User: How does this nanobody sit on its target, a Uma2 family endonuclease from Cytophagales?

Target: MVATEETVQTKPETPPVPSYLIYEVLNGQPVYYRGYRDVLAGKLDFNAIMGSSSLQSFLVSFIYGFILNNRDKKRYVPFTNEAGLHLEMNDNLAADIAIYEKGTFELTTKYFNTPPKIVIEVDIKADVSERPGAEMEYIAEKTQRLFDFGVEKVFWVLSKPRRVFVAIPDQDWIFTDWGNDVPIMEGCVLNVKKILEDEGIPY

Starting binder: QLQLVESGGGLVQAGGSMRLSCAASRNIDFDAMGWHRQAPGKQRELVAKIFGTVAAYADSVKGRFTISRDNTKNTVYLQMNSLKVEDTAVYYCAAQGIFSPGSYWGQGTQVTVSS

Predicted structure:
Amino acid sequence: MVATEETVQTKPETPPVPSYLIYEVLNGQPVYYRGYRDVLAGKLDFNAIMGSSSLQSFLVSFIYGFILNNRDKKRYVPFTNEAGLHLEMNDNLAADIAIYEKGTFELTTKYFNTPPKIVIEVDIKADVSERPGAEMEYIAEKTQRLFDFGVEKVFWVLSKPRRVFVAIPDQDWIFTDWGNDVPIMEGCVLNVKKILEDEGIPY
Amino acid sequence: QLQLVESGGGLVQAGGSMRLSCAASRNIDFDAMGWHRQAPGKQRELVAKIFGTVAAYADSVKGRFTISRDNTKNTVYLQMNSLKVEDTAVYYCAAQGIFSPGSYWGQGTQVTVSS
Repeated sequence: MVATEETVQTKPETPPVPSYLIYEVLNGQPVYYRGYRDVLAGKLDFNAIMGSSSLQSFLVSFIYGFILNNRDKKRYVPFTNEAGLHLEMNDNLAADIAIYEKGTFELTTKYFNTPPKIVIEVDIKADVSERPGAEMEYIAEKTQRLFDFGVEKVFWVLSKPRRVFVAIPDQDWIFTDWGNDVPIMEGCVLNVKKILEDEGIPY
Repeated sequence: QLQLVESGGGLVQAGGSMRLSCAASRNIDFDAMGWHRQAPGKQRELVAKIFGTVAAYADSVKGRFTISRDNTKNTVYLQMNSLKVEDTAVYYCAAQGIFSPGSYWGQGTQVTVSS
């Protein structure tokens, strides 16, 4: 069965989706990997959809490396590799980059159960509806759930529009170009265009 | 290339209600929408914002104001209840799009709350 013991409230249209196709659980609802329907149909193996695109992989790696090299090492520890966040029973999220203050986490073989201070998401790996605006609804819902968990800042680096979404609970939501400076934390000002240019990548 | 036009403002007695509308010139599915206000002699301040289905409010209006959107009509609303004299301001609709550079603002609509 899929990841929850909760009773299904409505008649399902399709058989339950196997749990290995669940990317995360958001507000008690499974969110599946983009492409999961092709796996269900036997058109693809899961190994064809489980990984990141080369662009997403580059962005996560170099943003993480920038933070790793420039953060106040006495205060902050960045994590990547789709850090698992356990918010509550049947509510688990994946974060591309999670930044904790020292002393606010425990290293175990389980998901984090305390909030990171900052989350940086790079693109959308989740399957979302093809309906216009569905990606924005997912971004808004996941961002709010992260705030409810106790995250203080959320950034979305979006490669299709080449924009960064900056969300802080008590401030206006901001979308800005990759060419603009984006303060992440003290000592770390992200500029995605500069990261690409420093590596000789025209994007 | 997005135009925003506010309507629905006017004079209202304290304790009353008013609904503002903001008509957008194009589809707003990909836009974060908001209402701001500027009282005489004060700086413009955020009142309410909505992105997707998620709304947030300034502390001064929580429980009294509700932001909503109807994307089929390209319209954003601000329902204002239990109005106070302190709510007197010019109210501006604002948009910020993922795929469009910059911020877009309406011309504003005056709300005056009399005691």

Expert: Every structure and binding effect here is computed; none of these binders has been made or tested. Numbering runs sequentially along each chain, without an antibody scheme.

The binder's Phe51 in CDR2 and Ile98 in CDR3 cover a hydrophobic target patch around helix residue Met136 and strand residue Phe175. CDR3's backbone hydrogen-bonds to target Arg163, CDR1 rests against the target loop at Pro132, and binder Lys49 reaches another loop at Gln171.

User: Which way does binding move with binder phenylalanine 51 to tyrosine?

Expert: Downward, in the prediction, so the start remains the incumbent, the best design so far. Phe51 nestles among target Met136, Ile139, Ala140, Phe165, Trp173 and Phe175. A hydroxyl may be hard to accommodate there in this design, but the variant has no reliable pose to check.

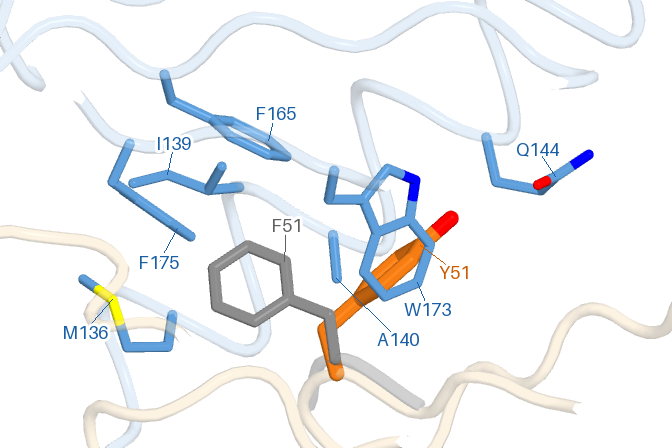
Phenylalanine 51 to tyrosine, overlaid on the earlier pose near Met136 and Trp173, with the old side chain gray, the new orange and target residues blue. These views use one predicted model apiece and draw its polar contacts as dashes; the text counts only contacts that most of the models share.

User: Does phenylalanine 30 to tryptophan, with phenylalanine 99 to glutamate, disrupt association?

Expert: Yes, predicted association weakens, and the incumbent stays. Binder Phe30 lies against target Pro132, Gly133 and Met136, and binder Phe99 against Pro161. The variant cannot be placed confidently; extra bulk or charge could each spoil these nonpolar contacts.

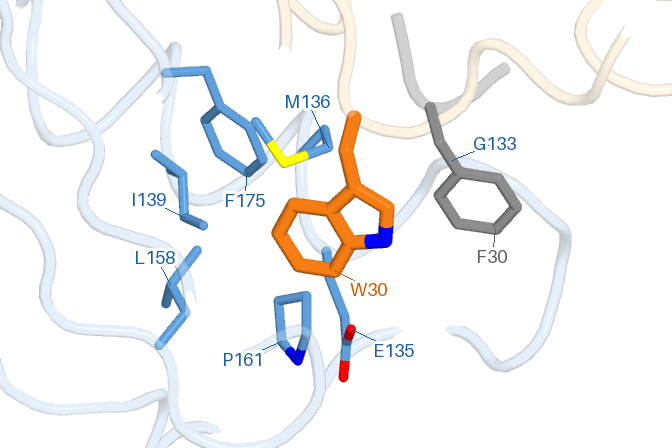
Phenylalanine 30 to tryptophan, near target Gly133 and Met136.

User: Is binding preserved with alanine 56 to asparagine and glycine 97 to asparagine?

Expert: Preserved and greatly improved, by prediction; this becomes the incumbent. In CDR2, Ala56 has no steady contact, while Asn56 grazes target Gln144. In CDR3, Gly97's backbone hydrogen bond to target Arg163 gives way to a glancing touch. Elsewhere, binder Ala32 gains target Phe175 and binder Ile98 gains Phe165, while other packing is lost. These contacts don't explain so large a gain, and neither mutation can take sole credit.

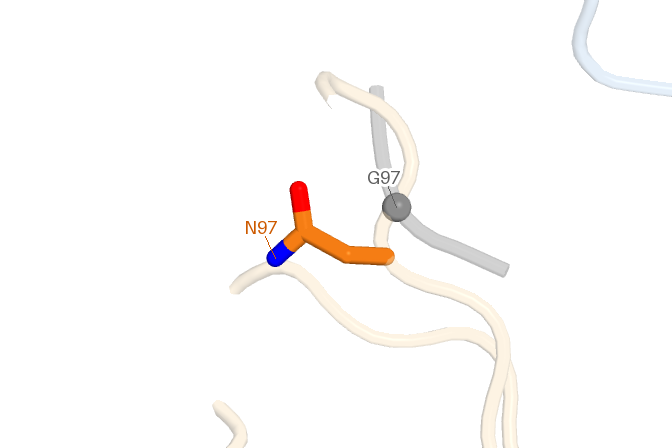
Glycine 97 to asparagine, with no target residue near enough to draw.

User: I'm thinking about lysine 49 to tyrosine plus proline 101 to histidine. Worth it?

Expert: Probably not; binding is predicted to fall, so neither is kept. Tyr49 trades lysine's hydrogen bond to the target's Gln171 backbone for contact with Trp173. In CDR3, Pro101 only brushes target Arg163, whereas His101 hydrogen-bonds to target Asp177. That bond apparently cannot offset the losses, which include packing on target Phe165 and Phe175.

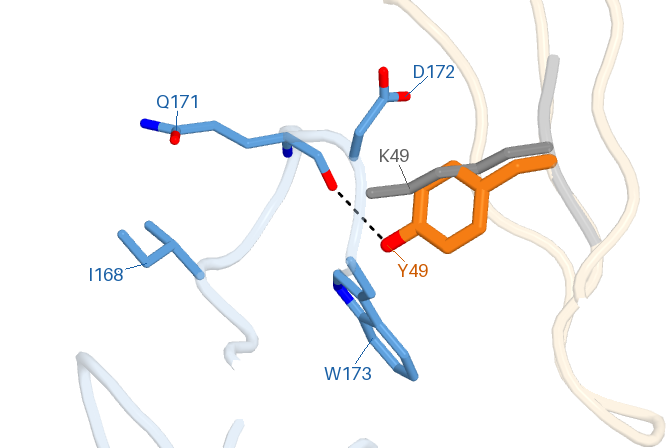
Lysine 49 to tyrosine, beside target Gln171, Asp172 and Trp173.

User: What is the expected outcome of lysine 49 to histidine alone?

Expert: Probably diminished binding, so Lys49 stays. Histidine also exchanges the bond to target Gln171 for contact with Trp173, with mixed changes elsewhere. Both rings may lack the reach and positive charge that suit this acidic target loop.

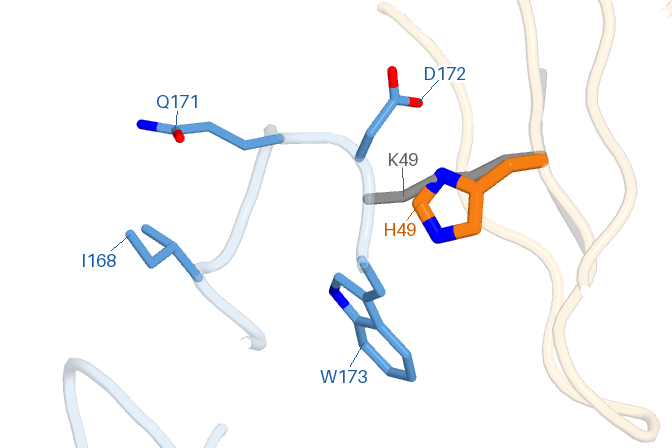
Lysine 49 to histidine, beside target Gln171, Asp172 and Trp173.

User: True or false: isoleucine 98 to methionine would boost affinity.

Expert: True, predicted affinity rises, giving a new incumbent. Met98 keeps isoleucine's contacts with target Met136 and Phe175 but loses Phe165 and the backbone bond to Arg163. Among other shifts, binder Thr53 gains a backbone hydrogen bond to target Glu137. The flexible, unbranched side chain may let neighboring residues settle better.

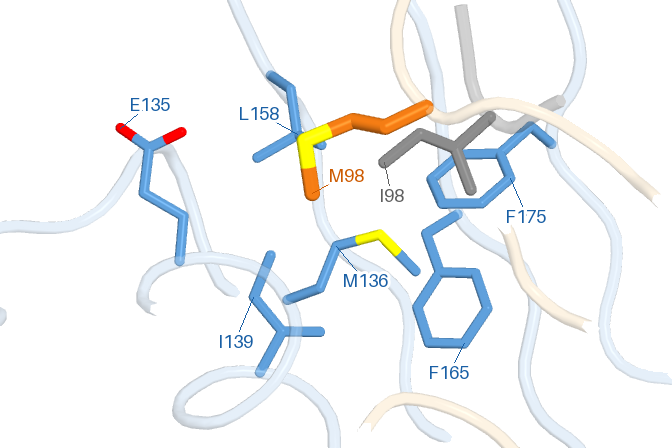
Isoleucine 98 to methionine, among target Met136, Phe165 and Phe175.

User: Where does binding go with phenylalanine 51 to tyrosine and alanine 55 to proline together?

Expert: Upward, as modelled, and both carry forward. Tyr51 gives up target Ile139 and Phe175 but keeps the other ring contacts and hydrogen-bonds to Trp173's backbone. Binder Lys49 switches its bond from Gln171 to that backbone too, and forms a salt bridge with target Asp172. Position 55 has no steady contact either way. Since tyrosine alone fares worse in the starting design, its value may depend on proline shaping CDR2 or on the intervening mutations.

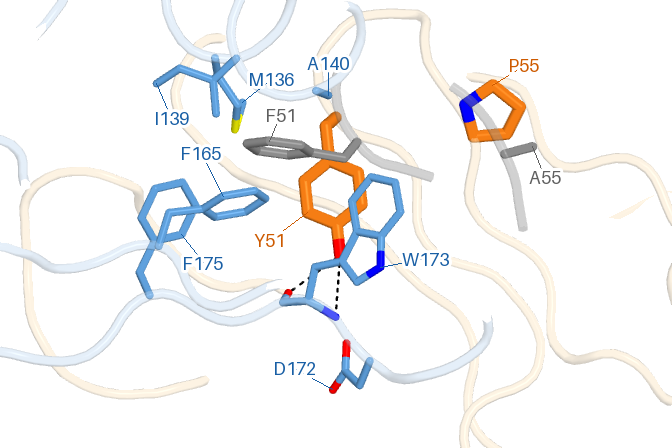
Phenylalanine 51 to tyrosine and alanine 55 to proline, with target Met136, Phe165 and Trp173.

User: Do glutamine 96 to glutamate and asparagine 97 to aspartate disrupt association?

Expert: Yes, severely, in the prediction; the incumbent holds. Binder Gln96 hydrogen-bonds to the backbone of target Phe175, and Asn97's backbone to target Arg163. No dependable pose emerges. The shapes hardly change, so the cost may lie in partly burying negative charges against these strands.

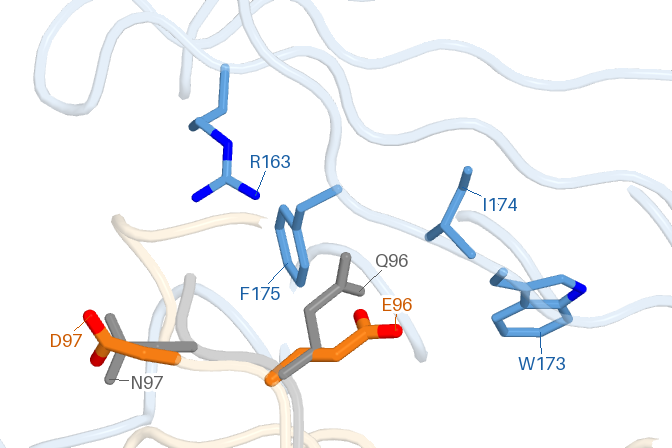
Glutamine 96 to glutamate and asparagine 97 to aspartate, overlaid on the earlier pose near target Arg163 and Phe175.

User: Does binding survive asparagine 97 to aspartate with methionine 98 to lysine?

Expert: It is predicted to drop sharply, so both are discarded. The new contacts are uncertain, but lysine would bring charge where methionine meets the target's nonpolar Met136 and Phe175. Asp97, shared with the previous variant, may contribute too.

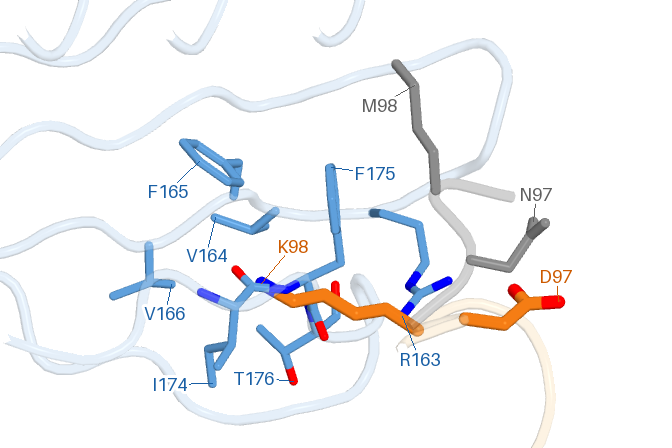
Methionine 98 to lysine and asparagine 97 to aspartate, overlaid on the earlier pose near target Arg163, Phe165 and Phe175.

User: Is phenylalanine 30 to histidine plus tyrosine 51 to arginine worth trying?

Expert: Probably not; a large loss is predicted, and the incumbent stays. Phe30 covers target Pro132 and Gly133, while Tyr51 fills the hydrophobic patch. More polar replacements plausibly suit those surfaces poorly, though the variant's placement is unresolved.

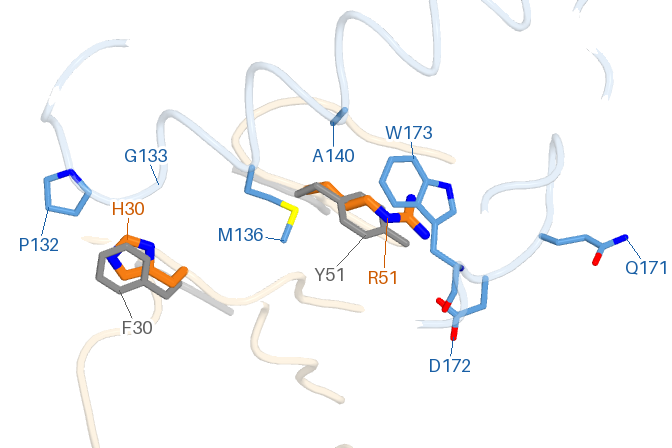
Tyrosine 51 to arginine and phenylalanine 30 to histidine, with target Pro132, Met136 and Trp173.

User: What should I expect from aspartate 29 to valine and methionine 98 to glutamate?

Expert: Much weaker predicted binding, so neither is kept. Asp29 in CDR1 touches target Pro132, and neither replacement can be located reliably. Variants with either charge at binder position 98 fare badly, suggesting a need for hydrophobicity, although each carries a second mutation.

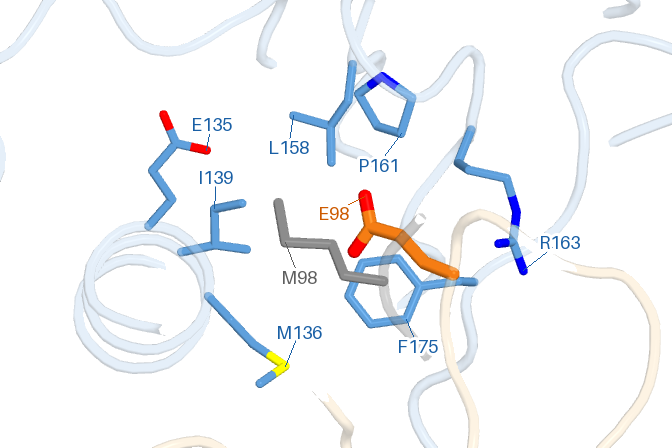
Methionine 98 to glutamate, overlaid on the earlier pose near target Met136 and Phe175.

User: True or false: tyrosine 51 to valine with valine 54 to asparagine raises affinity.

Expert: False; computed affinity falls far below the incumbent's. Val51 still touches target Ala140, Phe165 and Trp173, but loses Met136 and the hydrogen bond. Asn54 adds a bond to target Ala140's backbone and trades Glu141 for Gln144, while binder Thr53 and Asn56 lose hydrogen bonds. Valine may be too small to replace the ring.

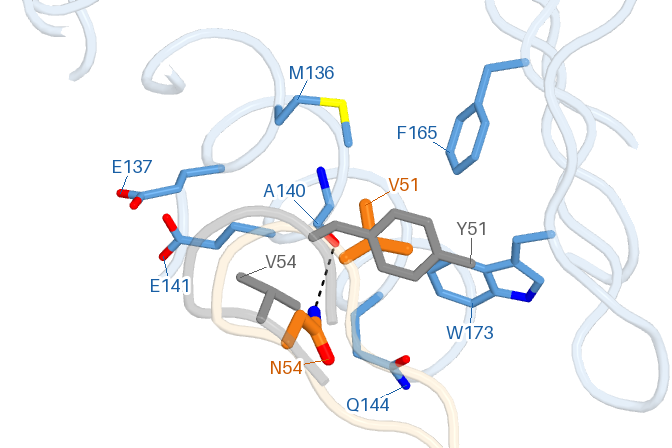
Tyrosine 51 to valine and valine 54 to asparagine, with target Met136, Ala140 and Trp173.

User: Which direction does binding take with asparagine 56 to phenylalanine?

Expert: Steeply downward, by prediction, so Asn56 stays. In the incumbent it hydrogen-bonds to the target's Gln171 backbone and leans on Trp173. Phenylalanine touches target Ala140, Gln144 and Trp173 but cannot make that bond, and binder Asp59 and Phe99 lose contacts too. This single mutation suggests that a small polar partner matters more here than added nonpolar surface.

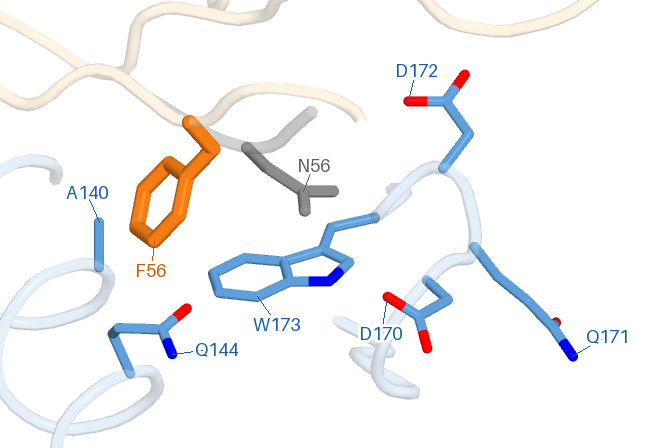
Asparagine 56 to phenylalanine, near target Gln144, Gln171 and Trp173.

User: Is association disrupted by tyrosine 51 to phenylalanine with valine 54 to tyrosine?

Expert: Yes, it is modelled as weaker, and the incumbent remains. Phe51 regains target Phe175 but forfeits the bond to Trp173's backbone. Tyr54 extends valine's contacts along the target helix to Glu137 and Gln144, while binder Asn56 comes off Trp173. Either the missing hydroxyl or the added bulk could be responsible.

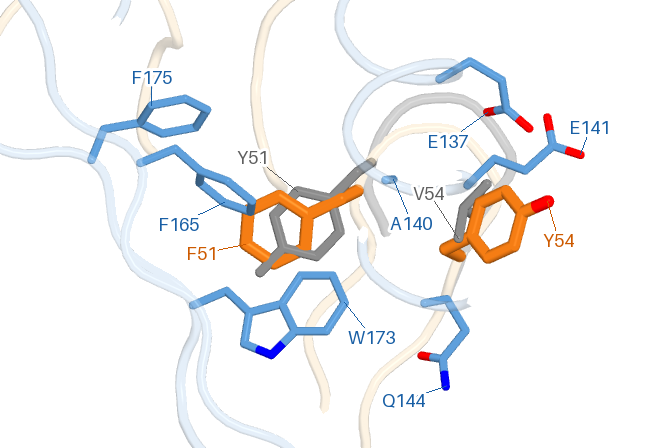
Tyrosine 51 to phenylalanine and valine 54 to tyrosine, with target Glu137, Ala140 and Trp173.

User: Is binding preserved with asparagine 56 to proline and glutamine 96 to threonine?

Expert: No, it is expected to fall greatly, so both are dropped. The original side chains bond to the target backbone at Gln171 and Phe175, respectively. Proline cannot donate a hydrogen bond and threonine may be too short, though there is no trustworthy pose to confirm this.

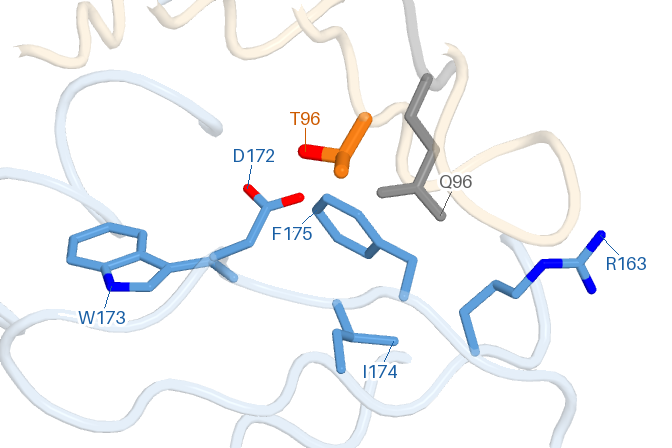
Glutamine 96 to threonine, near target Ile174 and Phe175.

User: How about tyrosine 51 to proline and tyrosine 57 to alanine? Worthwhile?

Expert: Probably not; predicted binding is far weaker than the incumbent's, with no clear pose. Binder Tyr57 only skims target Asp170, so losing Tyr51's ring and hydrogen bond seems the likelier cause, although either mutation could distort CDR2.

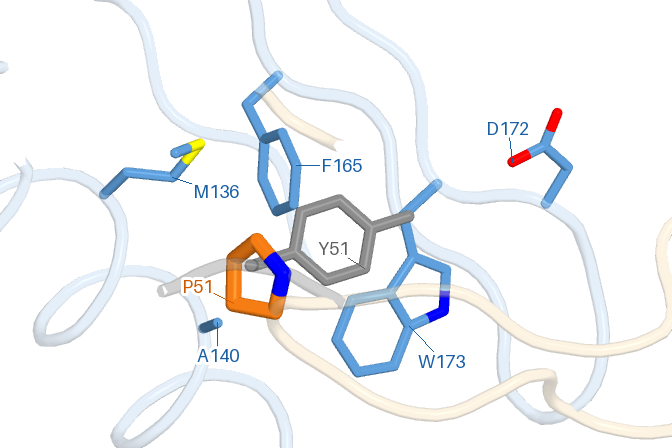
Tyrosine 51 to proline, overlaid on the earlier pose near target Met136, Phe165 and Trp173.

User: Which design ranks best overall?

Expert: The one carrying Tyr51, Pro55, Asn56, Asn97 and Met98. It is predicted to bind far better than the start, with a confidently modelled interface.

Its sequence: QLQLVESGGGLVQAGGSMRLSCAASRNIDFDAMGWHRQAPGKQRELVAKIYGTVPNYADSVKGRFTISRDNTKNTVYLQMNSLKVEDTAVYYCAAQNMFSPGSYWGQGTQVTVSS

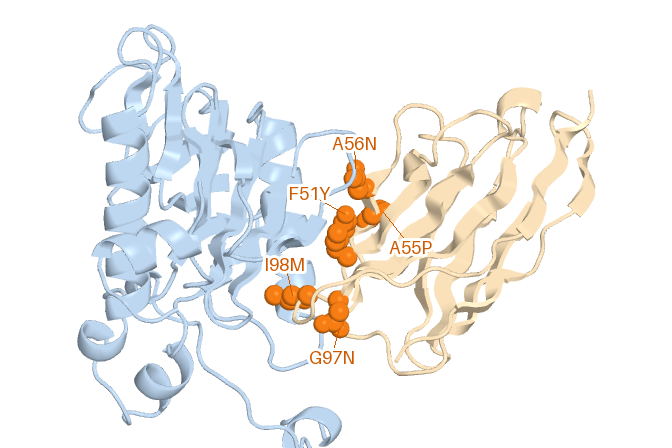
The whole final complex, target pale blue and binder pale orange, with side chains that differ from the start as orange spheres.

User: So what does this target want from a binder?

Expert: The predictions favor a hydrophobic center: an aromatic ring at binder position 51 against target Met136, Ala140, Phe165 and Trp173, and methionine at 98 against Met136 and Phe175. Tyrosine at 51 is favored only in the later background, alongside Pro55.

Around that center, they favor polar side chains that reach the target's backbone: Asn56 to Gln171, Gln96 to Phe175, and Lys49 to Trp173, with its salt bridge to Asp172. The backbone of binder Asn97 and Ser100 holds target Arg163, while binder Phe30 and Phe99 cover the target's loop prolines.

They disfavor aromatic replacements at binder positions 49 and 56. On the less certain evidence of paired mutations, they also argue against charge at 98, acidic residues at 96 and 97, and losing the aromatic ring at 51.